# Mutating a minibinder against a Streptomyces STAS domain protein

The target was a STAS domain-containing protein from Streptomyces, possibly just one domain of it.

Target sequence: MEAPRVTVDAETDGVCVVACSGEFDQDTVGLLRDACERETTGAQLLVLDVRGVTFADSSFLNALIRLRHTRPLALAGPLPAQLHRLLNLTGAIALFEVREAGAA

The binding site spanned several helices and neighbouring loops, mixing hydrophobic side chains with polar and charged ones. Facing it was a helical minibinder of 72 residues.

Starting binder: SRIRREFVRTGREAVRKAKANPTLTRKERRENLALVHAILLALDLLERGEGEEMTEALMERAIAEMQEIIAL

Modelled complex:
């Protein structure tokens, strides 16, 4: 079991990158909500880096949808396979802009 | 509609089969159940106007994926 972790990079040009890693369910998704409330005030765009997410369920999905409704949001991909399948098959992937993060 | 009824019926069966399937690892079972529960929740939330309406094409694809879970 991978412990959940949420970290917020310093805002640059109106963009905050919020990195998520580990497992997110009803018991741990609050870490994401709390970080976004405390550390991203004033950002014009949130970019959620979800490459480290190893498990997500409907609680995580709900959190993403709520963030999307309340502020401009993009996801940094590539999406982990389990999360990608969750978003695709629920239809929720259409709600999110997914940006390529690892171009070298 | 008929596609919605099939969607709900298939989802309920997928939950039962994922819980009962002895060939799944704990991780596979957990991920399959999370997926099916999220699919069923998405239909409920989207039909209440909390997001984009779930199209028949999306429901058909979700049914097919849940049927694959049932067949595991």
């Amino acid at each position: 079991m991978e412990a959940p972790r949420v970290t917020v990079d310093a805002e640059t040009d109106g963009v905050c990158v919020v990195a998520c890693s580990g497992e997110f369910d009803q018991d741990t998704v609050g870490l994401l909500r709390d970080a976004c409330e405390r550390e991203t005030t004033g950002a014009q765009l949130l970019v959620l880096d979800v490459r480290g997410v190893t498990f997500a369920d409907s609680s995580f999905l709900n959190a993403l949808i709520r963030l999307r409704h309340t502020r401009p949001l993009a996801l940094a991909g590539p999406l982990p396979a389990q999360l990608h399948r969750l978003l695709n098959l629920t239809g929720a992937i259409a709600l999110f802009e997914v940006r390529e993060a690892g171009a070298a | 509609s008929r596609i919605r009824r099939e969607f709900v019926r298939t989802g309920r069966e997928a939950v039962r089969k994922a819980k009962a399937n002895p060939t799944l690892t704990r991780k596979e079972r957990r991920e399959n159940l999370a997926l099916v529960h999220a699919i069923l929740l998405a239909l409920d939330l989207l039909e209440r106007g909390e997001g984009e309406e779930m199209t028949e094409a999306l429901m058909e694809r979700a049914i097919a994926e849940m049927q694959e879970i049932i067949a595991l």

Every structure and outcome here was computed, by predicting each complex and assessing its interface, and none was measured. Each mutant was made from, and compared with, the best design so far, called the incumbent. Mutations always refer to the binder.

## Ala34Met + Glu52Leu

Ala34, in helix 2, rested against target Phe55 and Asp57, while loop residue Glu52 grazed target Leu95. The mutant came out far behind in the prediction. It could not be placed on the target with confidence, so its contacts were unknown. Methionine may have been too bulky for position 34, but neither mutation was tested alone.

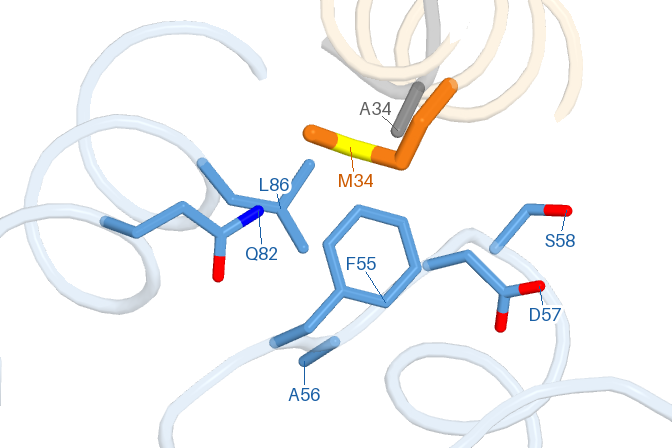
Ala34Met, with the old side chain gray, the new one orange, and target residues including Phe55 and Asp57 blue. The close-ups each come from a single predicted structure, whose polar contacts are dashed; some don't hold up in repeat predictions, and the text doesn't count them.

## Glu53Phe

Glu53, in the loop between helices 2 and 3, had no lasting contact with the target. The mutant was expected to be a far stronger binder and became the incumbent. Phe53 lay against target Ile65, Thr90, Gly91, Ala92 and Leu95, a largely nonpolar patch that probably suited an aromatic ring much better than a carboxylate. Binder Leu41 also gained target Leu61 and Asn62, although binder Ile39 and Leu58 loosened their contacts.

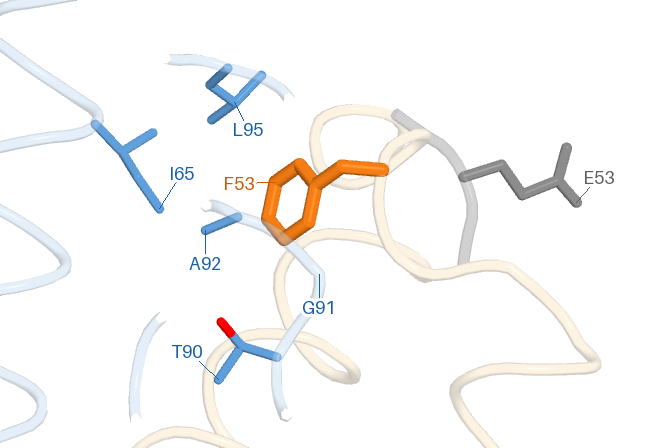
Glu53Phe near target Ile65, Thr90 and Leu95, with the old binder laid onto the new pose.

## Glu50Asp + Met54Val

In the same loop, Glu50 brushed target His69 and Met54 leaned on target Thr90. This pair was expected to reduce affinity. Asp50 still brushed His69, but Val54 made no consistent contact. Binder Ala42 also lost Thr90, while binder Leu58 settled against it and target Gly91. Valine's shorter reach was a plausible cause, though not an isolated one.

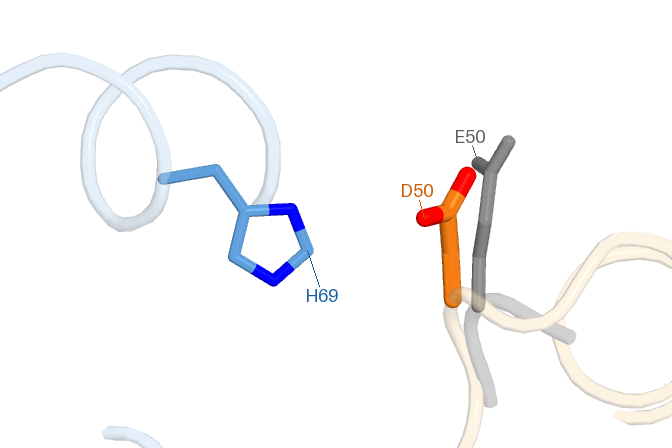
Glu50Asp beside target His69.

## Thr23Lys + Leu58Val

Loop residue Thr23 lay off the interface, and Leu58, in helix 3, only skimmed target Asn88 and Gly91. The mutant came out ahead in the prediction, and both mutations were kept. Val58 nestled against target Thr90 and Gly91, binder Ile39 regained target Leu89, and Lys23 found no partner. The compact valine may have fitted better, but a contribution from lysine could not be excluded.

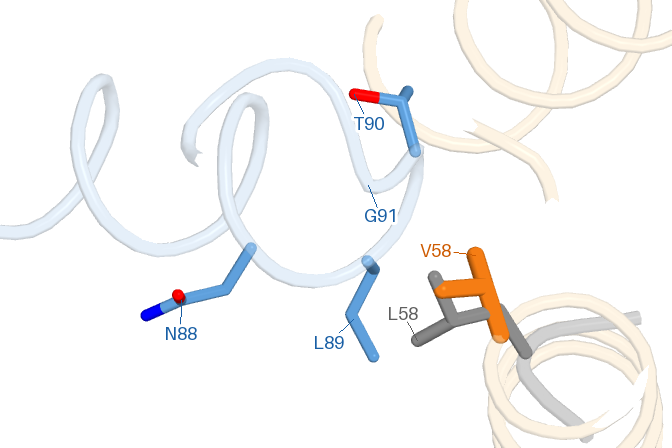
Leu58Val with target Asn88, Leu89, Thr90 and Gly91.

## Ala34Gly

Ala34 still sat against target Phe55 and Asp57. With glycine there, the design was expected to be a weaker binder. Gly34 only grazed target Asp57, Ser58 and Leu86, and a salt bridge gained between binder Arg30 and target Asp25 did not compensate. Losing the methyl group probably cost both packing and helix stability. Alongside the methionine mutant, this suggested an alanine-sized space.

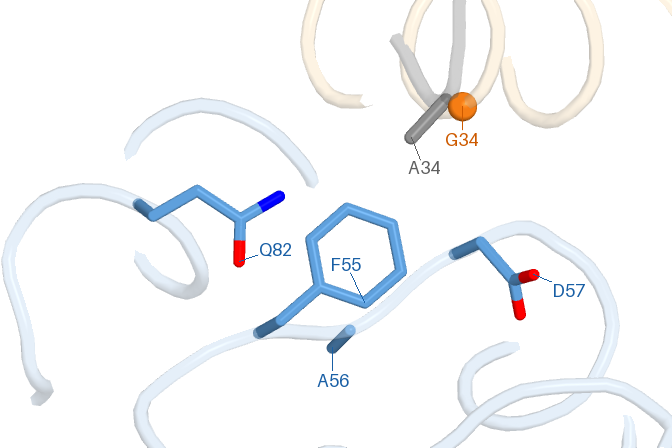
Ala34Gly near target Phe55, Ala56, Asp57 and Gln82.

## Ala42Val + Phe53Glu

Ala42, in helix 2, touched target Thr90, and Phe53 covered the patch around target Ile65 and Leu95. The mutant fell far behind in the prediction. Val42 made only glancing contact with target Leu61 and Thr90, as did Glu53 with Leu95, and binder Glu65 lost its salt bridge to target Arg85. Removing the ring probably did much of the damage, with valine, a poorer helix former, perhaps adding to it.

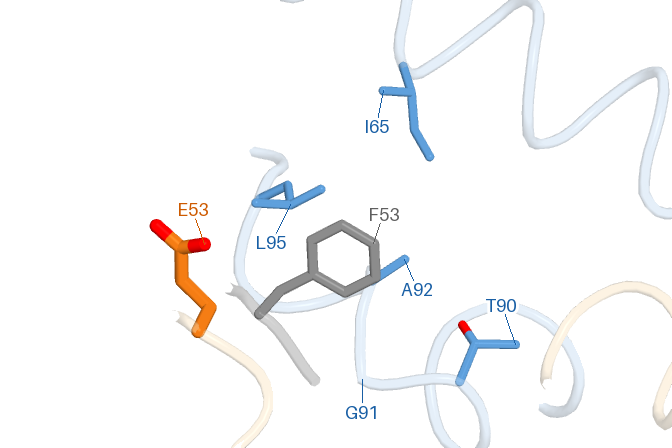
Phe53Glu with target Ile65, Thr90, Gly91, Ala92 and Leu95.

## Glu31Asp + Phe53Arg

Glu31, in helix 2, lay along target Phe55 and Gln82, while Phe53 occupied its nonpolar patch. These mutations were expected to reduce affinity sharply. The shorter Asp31 scarcely reached its partners, Arg53 had no stable contact, and binder Leu41 lost target Ser58 and Asn62. The patch seemed no more welcoming to a positive charge than a negative one, although Asp31 may have shared the blame.

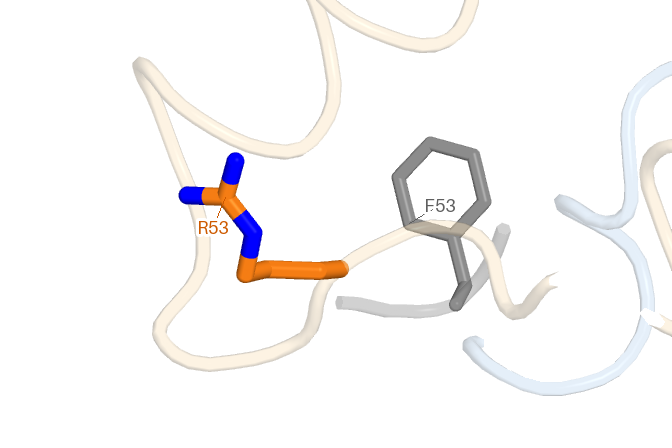
Phe53Arg, with the old binder laid onto the new pose and no target residue close enough to draw.

## Leu35Phe + Phe53Val

Leu35, in helix 2, met target Arg85 and Leu89, and Phe53 spanned the surface between target Ile65 and Leu95. The result was expected to be a much weaker binder. Phe35 added target Gln82 and Leu86, but Val53 retained only Leu95. Valine was probably too small to cover the patch despite being hydrophobic. Whether Phe35 itself helped or hurt remained open.

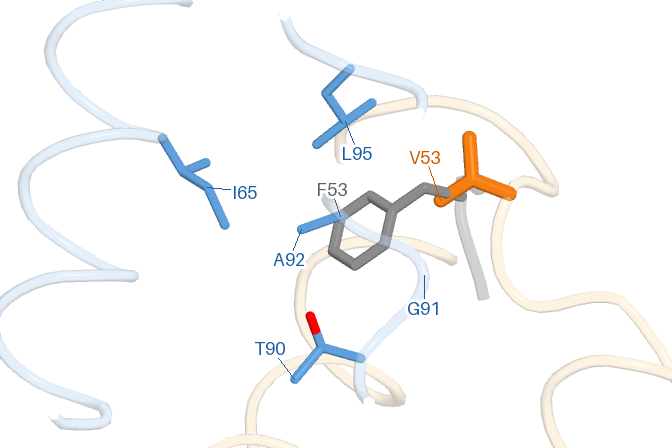
Phe53Val near target Ile65, Thr90 and Leu95.

## Ala38Met + Leu41Met

Along helix 2, Ala38 faced target Ser58 and Leu86, and Leu41 touched target Ser58, Leu61 and Asn62. The double methionine came out far behind in the prediction. Met38 also reached target Asp57, Leu61 and Thr90, while Met41 lost Asn62 and binder Ile39 lost target Leu89. The wider contacts at position 38 may have reflected crowding, though the two mutations were not separated.

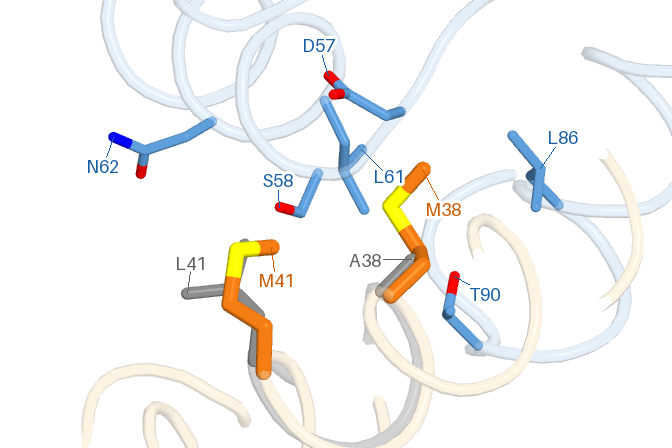
Ala38Met + Leu41Met among target Ser58, Leu61, Asn62 and Leu86.

## Ala62Leu + Glu65Tyr

In helix 3, Ala62 lightly touched target Leu89, while Glu65 rested on it and formed a salt bridge with target Arg85. The pair was expected to reduce affinity greatly. Both new residues contacted Leu89, and Tyr65 hydrogen-bonded to Arg85, but binder Glu31, Ala42 and Val58 lost some packing. Giving up the charge pair, adding bulk, or both could have been responsible.

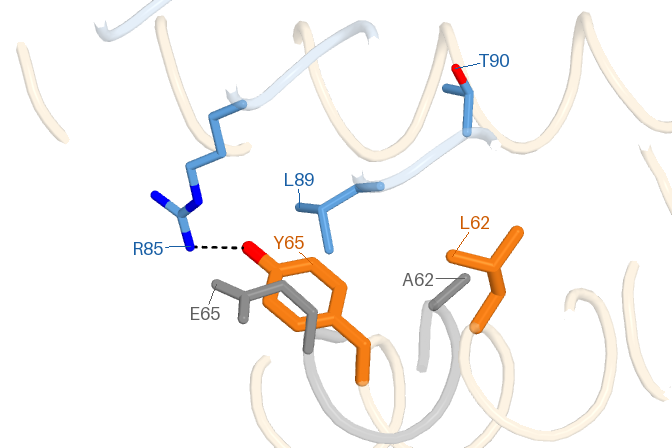
Ala62Leu + Glu65Tyr with target Arg85, Leu89 and Thr90.

## Val36Leu

Val36 belonged to helix 2 but did not engage the target. The mutant came out about level in the prediction, so the incumbent stayed. Leu36 found no partner either, as seemed reasonable for a conservative swap outside the interface.

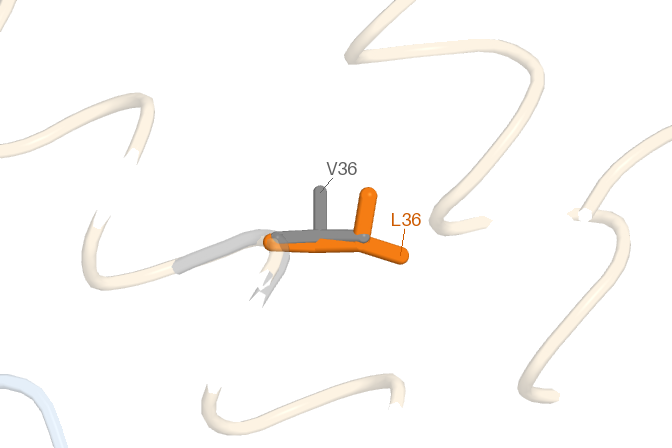
Val36Leu, with no target residue close enough to draw.

## Phe7Ala + Arg12Glu

Phe7 and Arg12 sat in helix 1, neither in regular contact with the target. Together the mutations were expected to enhance affinity, and this mutant became the incumbent. The new residues also stayed off the interface, though binder Glu65 now packed against its salt-bridge partner, target Arg85. The contacts did not clearly explain the gain.

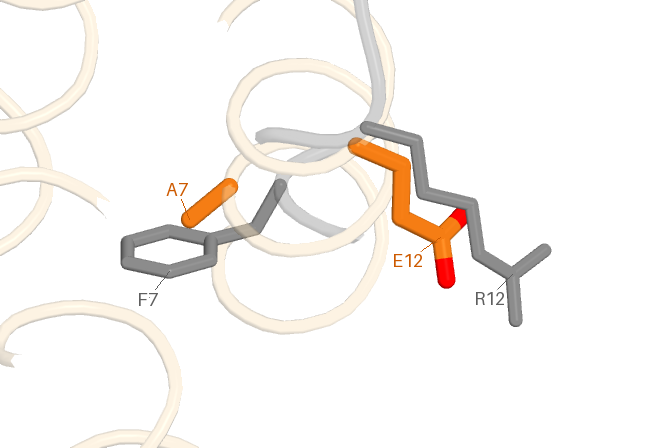
Phe7Ala + Arg12Glu, with no target residue near enough to show.

## Phe53Gln

Phe53 still contacted target Ile65, Thr90, Gly91, Ala92 and Leu95. The glutamine mutant came out behind in the prediction. Gln53 kept only Gly91 and Leu95, and binder Leu41 lost target Leu61. A flexible polar amide was probably a poor substitute for the broad nonpolar ring.

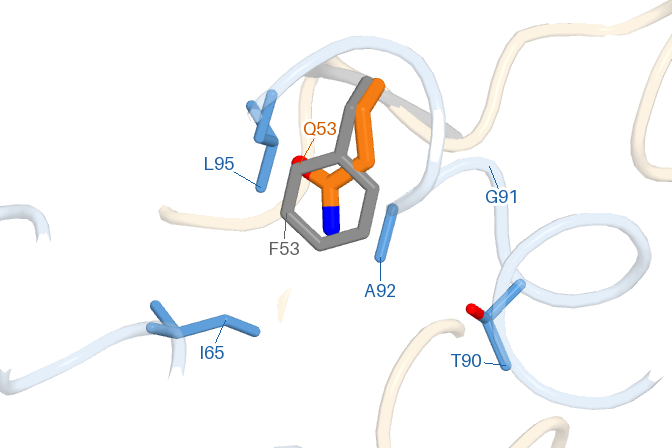
Phe53Gln beside target Ile65, Gly91 and Leu95.

## Asn32Asp + Phe53His

Asn32, in helix 2, grazed target Arg85, while Phe53 lay on its usual patch. This mutant was expected to be a weaker binder. Asp32 lost touch with the target, and His53 held target Gly91, Ala92 and Leu95 but missed Ile65 and Thr90. A smaller, more polar ring seemed insufficient, although Asp32 could also have mattered.

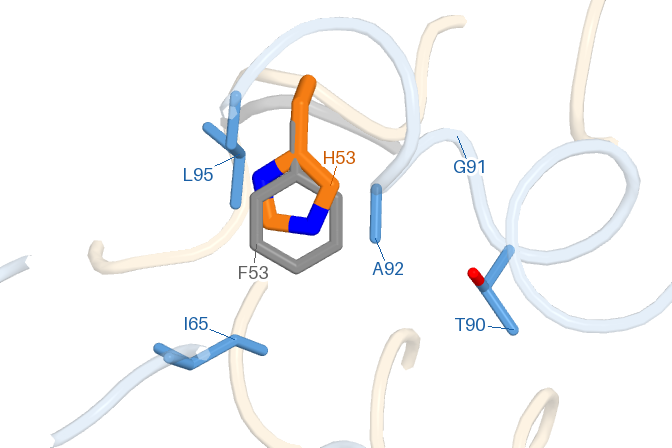
Phe53His with target Ile65, Thr90, Gly91, Ala92 and Leu95.

## Gly51Ala + Arg61Glu

Loop residue Gly51 had no target partner, and Arg61, in helix 3, just reached target Leu89. Predicted affinity was essentially unchanged, and neither mutation was kept. Ala51 remained unengaged, Glu61 settled against Leu89, and binder Phe53 lost target Ile65. These shifts may have cancelled out or simply been minor.

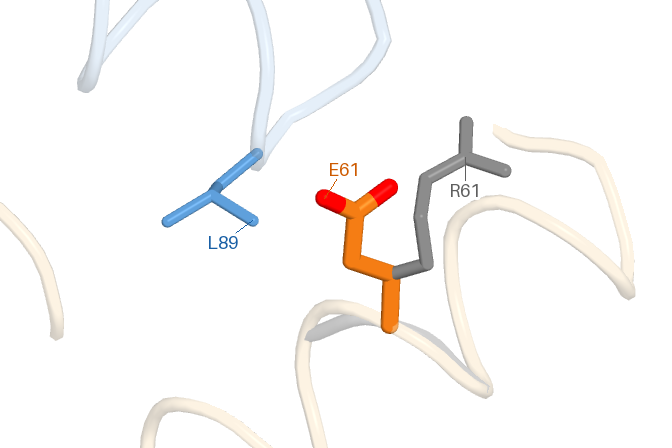
Arg61Glu beside target Leu89.

## Glu31Arg

Glu31 ran alongside target Phe55 and Gln82. Reversing its charge produced a near tie in the prediction, leaving the incumbent in place. Arg31 touched the same residues, and binder Arg30 gained a salt bridge to target Asp25. Given the faint contacts of Asp31 earlier, length seemed to matter more here than charge.

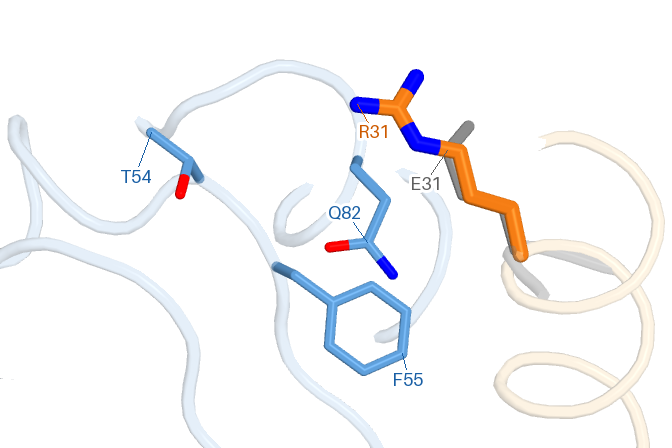
Glu31Arg with target Thr54, Phe55 and Gln82.

## Phe53Glu

Phe53, on the patch between target Ile65 and Leu95, was returned to glutamate with no accompanying mutation. This was expected to reduce affinity. Glu53 held only target Gly91 and Leu95, and binder Leu41 lost target Ser58, Leu61 and Asn62. Contacts gained elsewhere did not make up the difference, suggesting that the ring both covered its patch and helped seat helix 2.

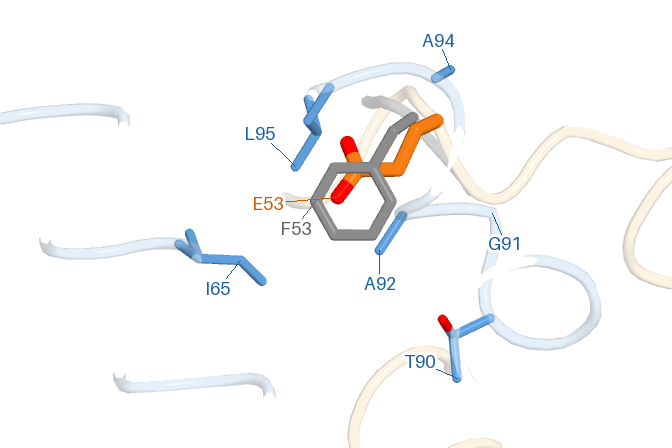
Phe53Glu near target Ile65, Thr90, Gly91 and Leu95.

## The final design

The best design carried Glu53Phe, Thr23Lys + Leu58Val and Phe7Ala + Arg12Glu. It came out far ahead of the start in the prediction, with a confidently modelled interface.

Final sequence: SRIRREAVRTGEEAVRKAKANPKLTRKERRENLALVHAILLALDLLERGEGEFMTEAVMERAIAEMQEIIAL

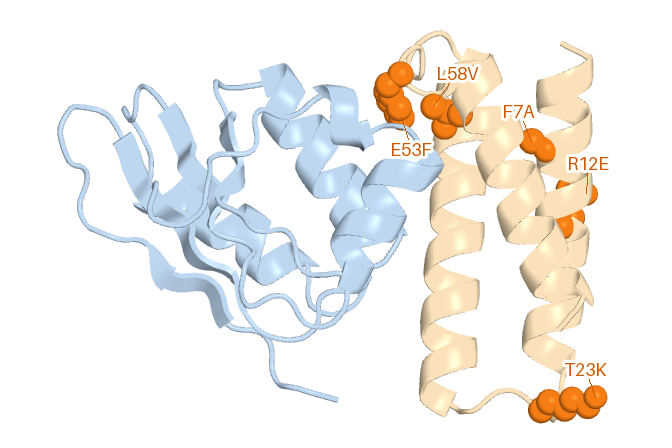
The whole final complex, with the target pale blue, the binder pale orange, and side chains that differ from the start as orange spheres.

## What this target wanted from a binder

Above all, the predictions favored phenylalanine at binder position 53, covering target Ile65, Thr90, Gly91, Ala92 and Leu95.

Helix 2 carried much of the remaining interface. The favored arrangement had small alanines at 34, 38 and 42, with larger hydrophobic residues alongside: Leu35 and Ile39 on target Leu89, and Leu41 on target Leu61. Binder Arg30 paired with target Glu23, and position 31 accepted a long side chain of either charge. Further along, binder Met54 and Val58 met target Thr90, and binder Glu65 paired with target Arg85.

The predictions argued against charged, polar or small residues at 53, and against glycine at 34. Less certainly, because the mutations came in pairs, they also disfavored extra bulk at 34, 38, 42 and 62, a shorter side chain at 54, and losing the negative charge at 65.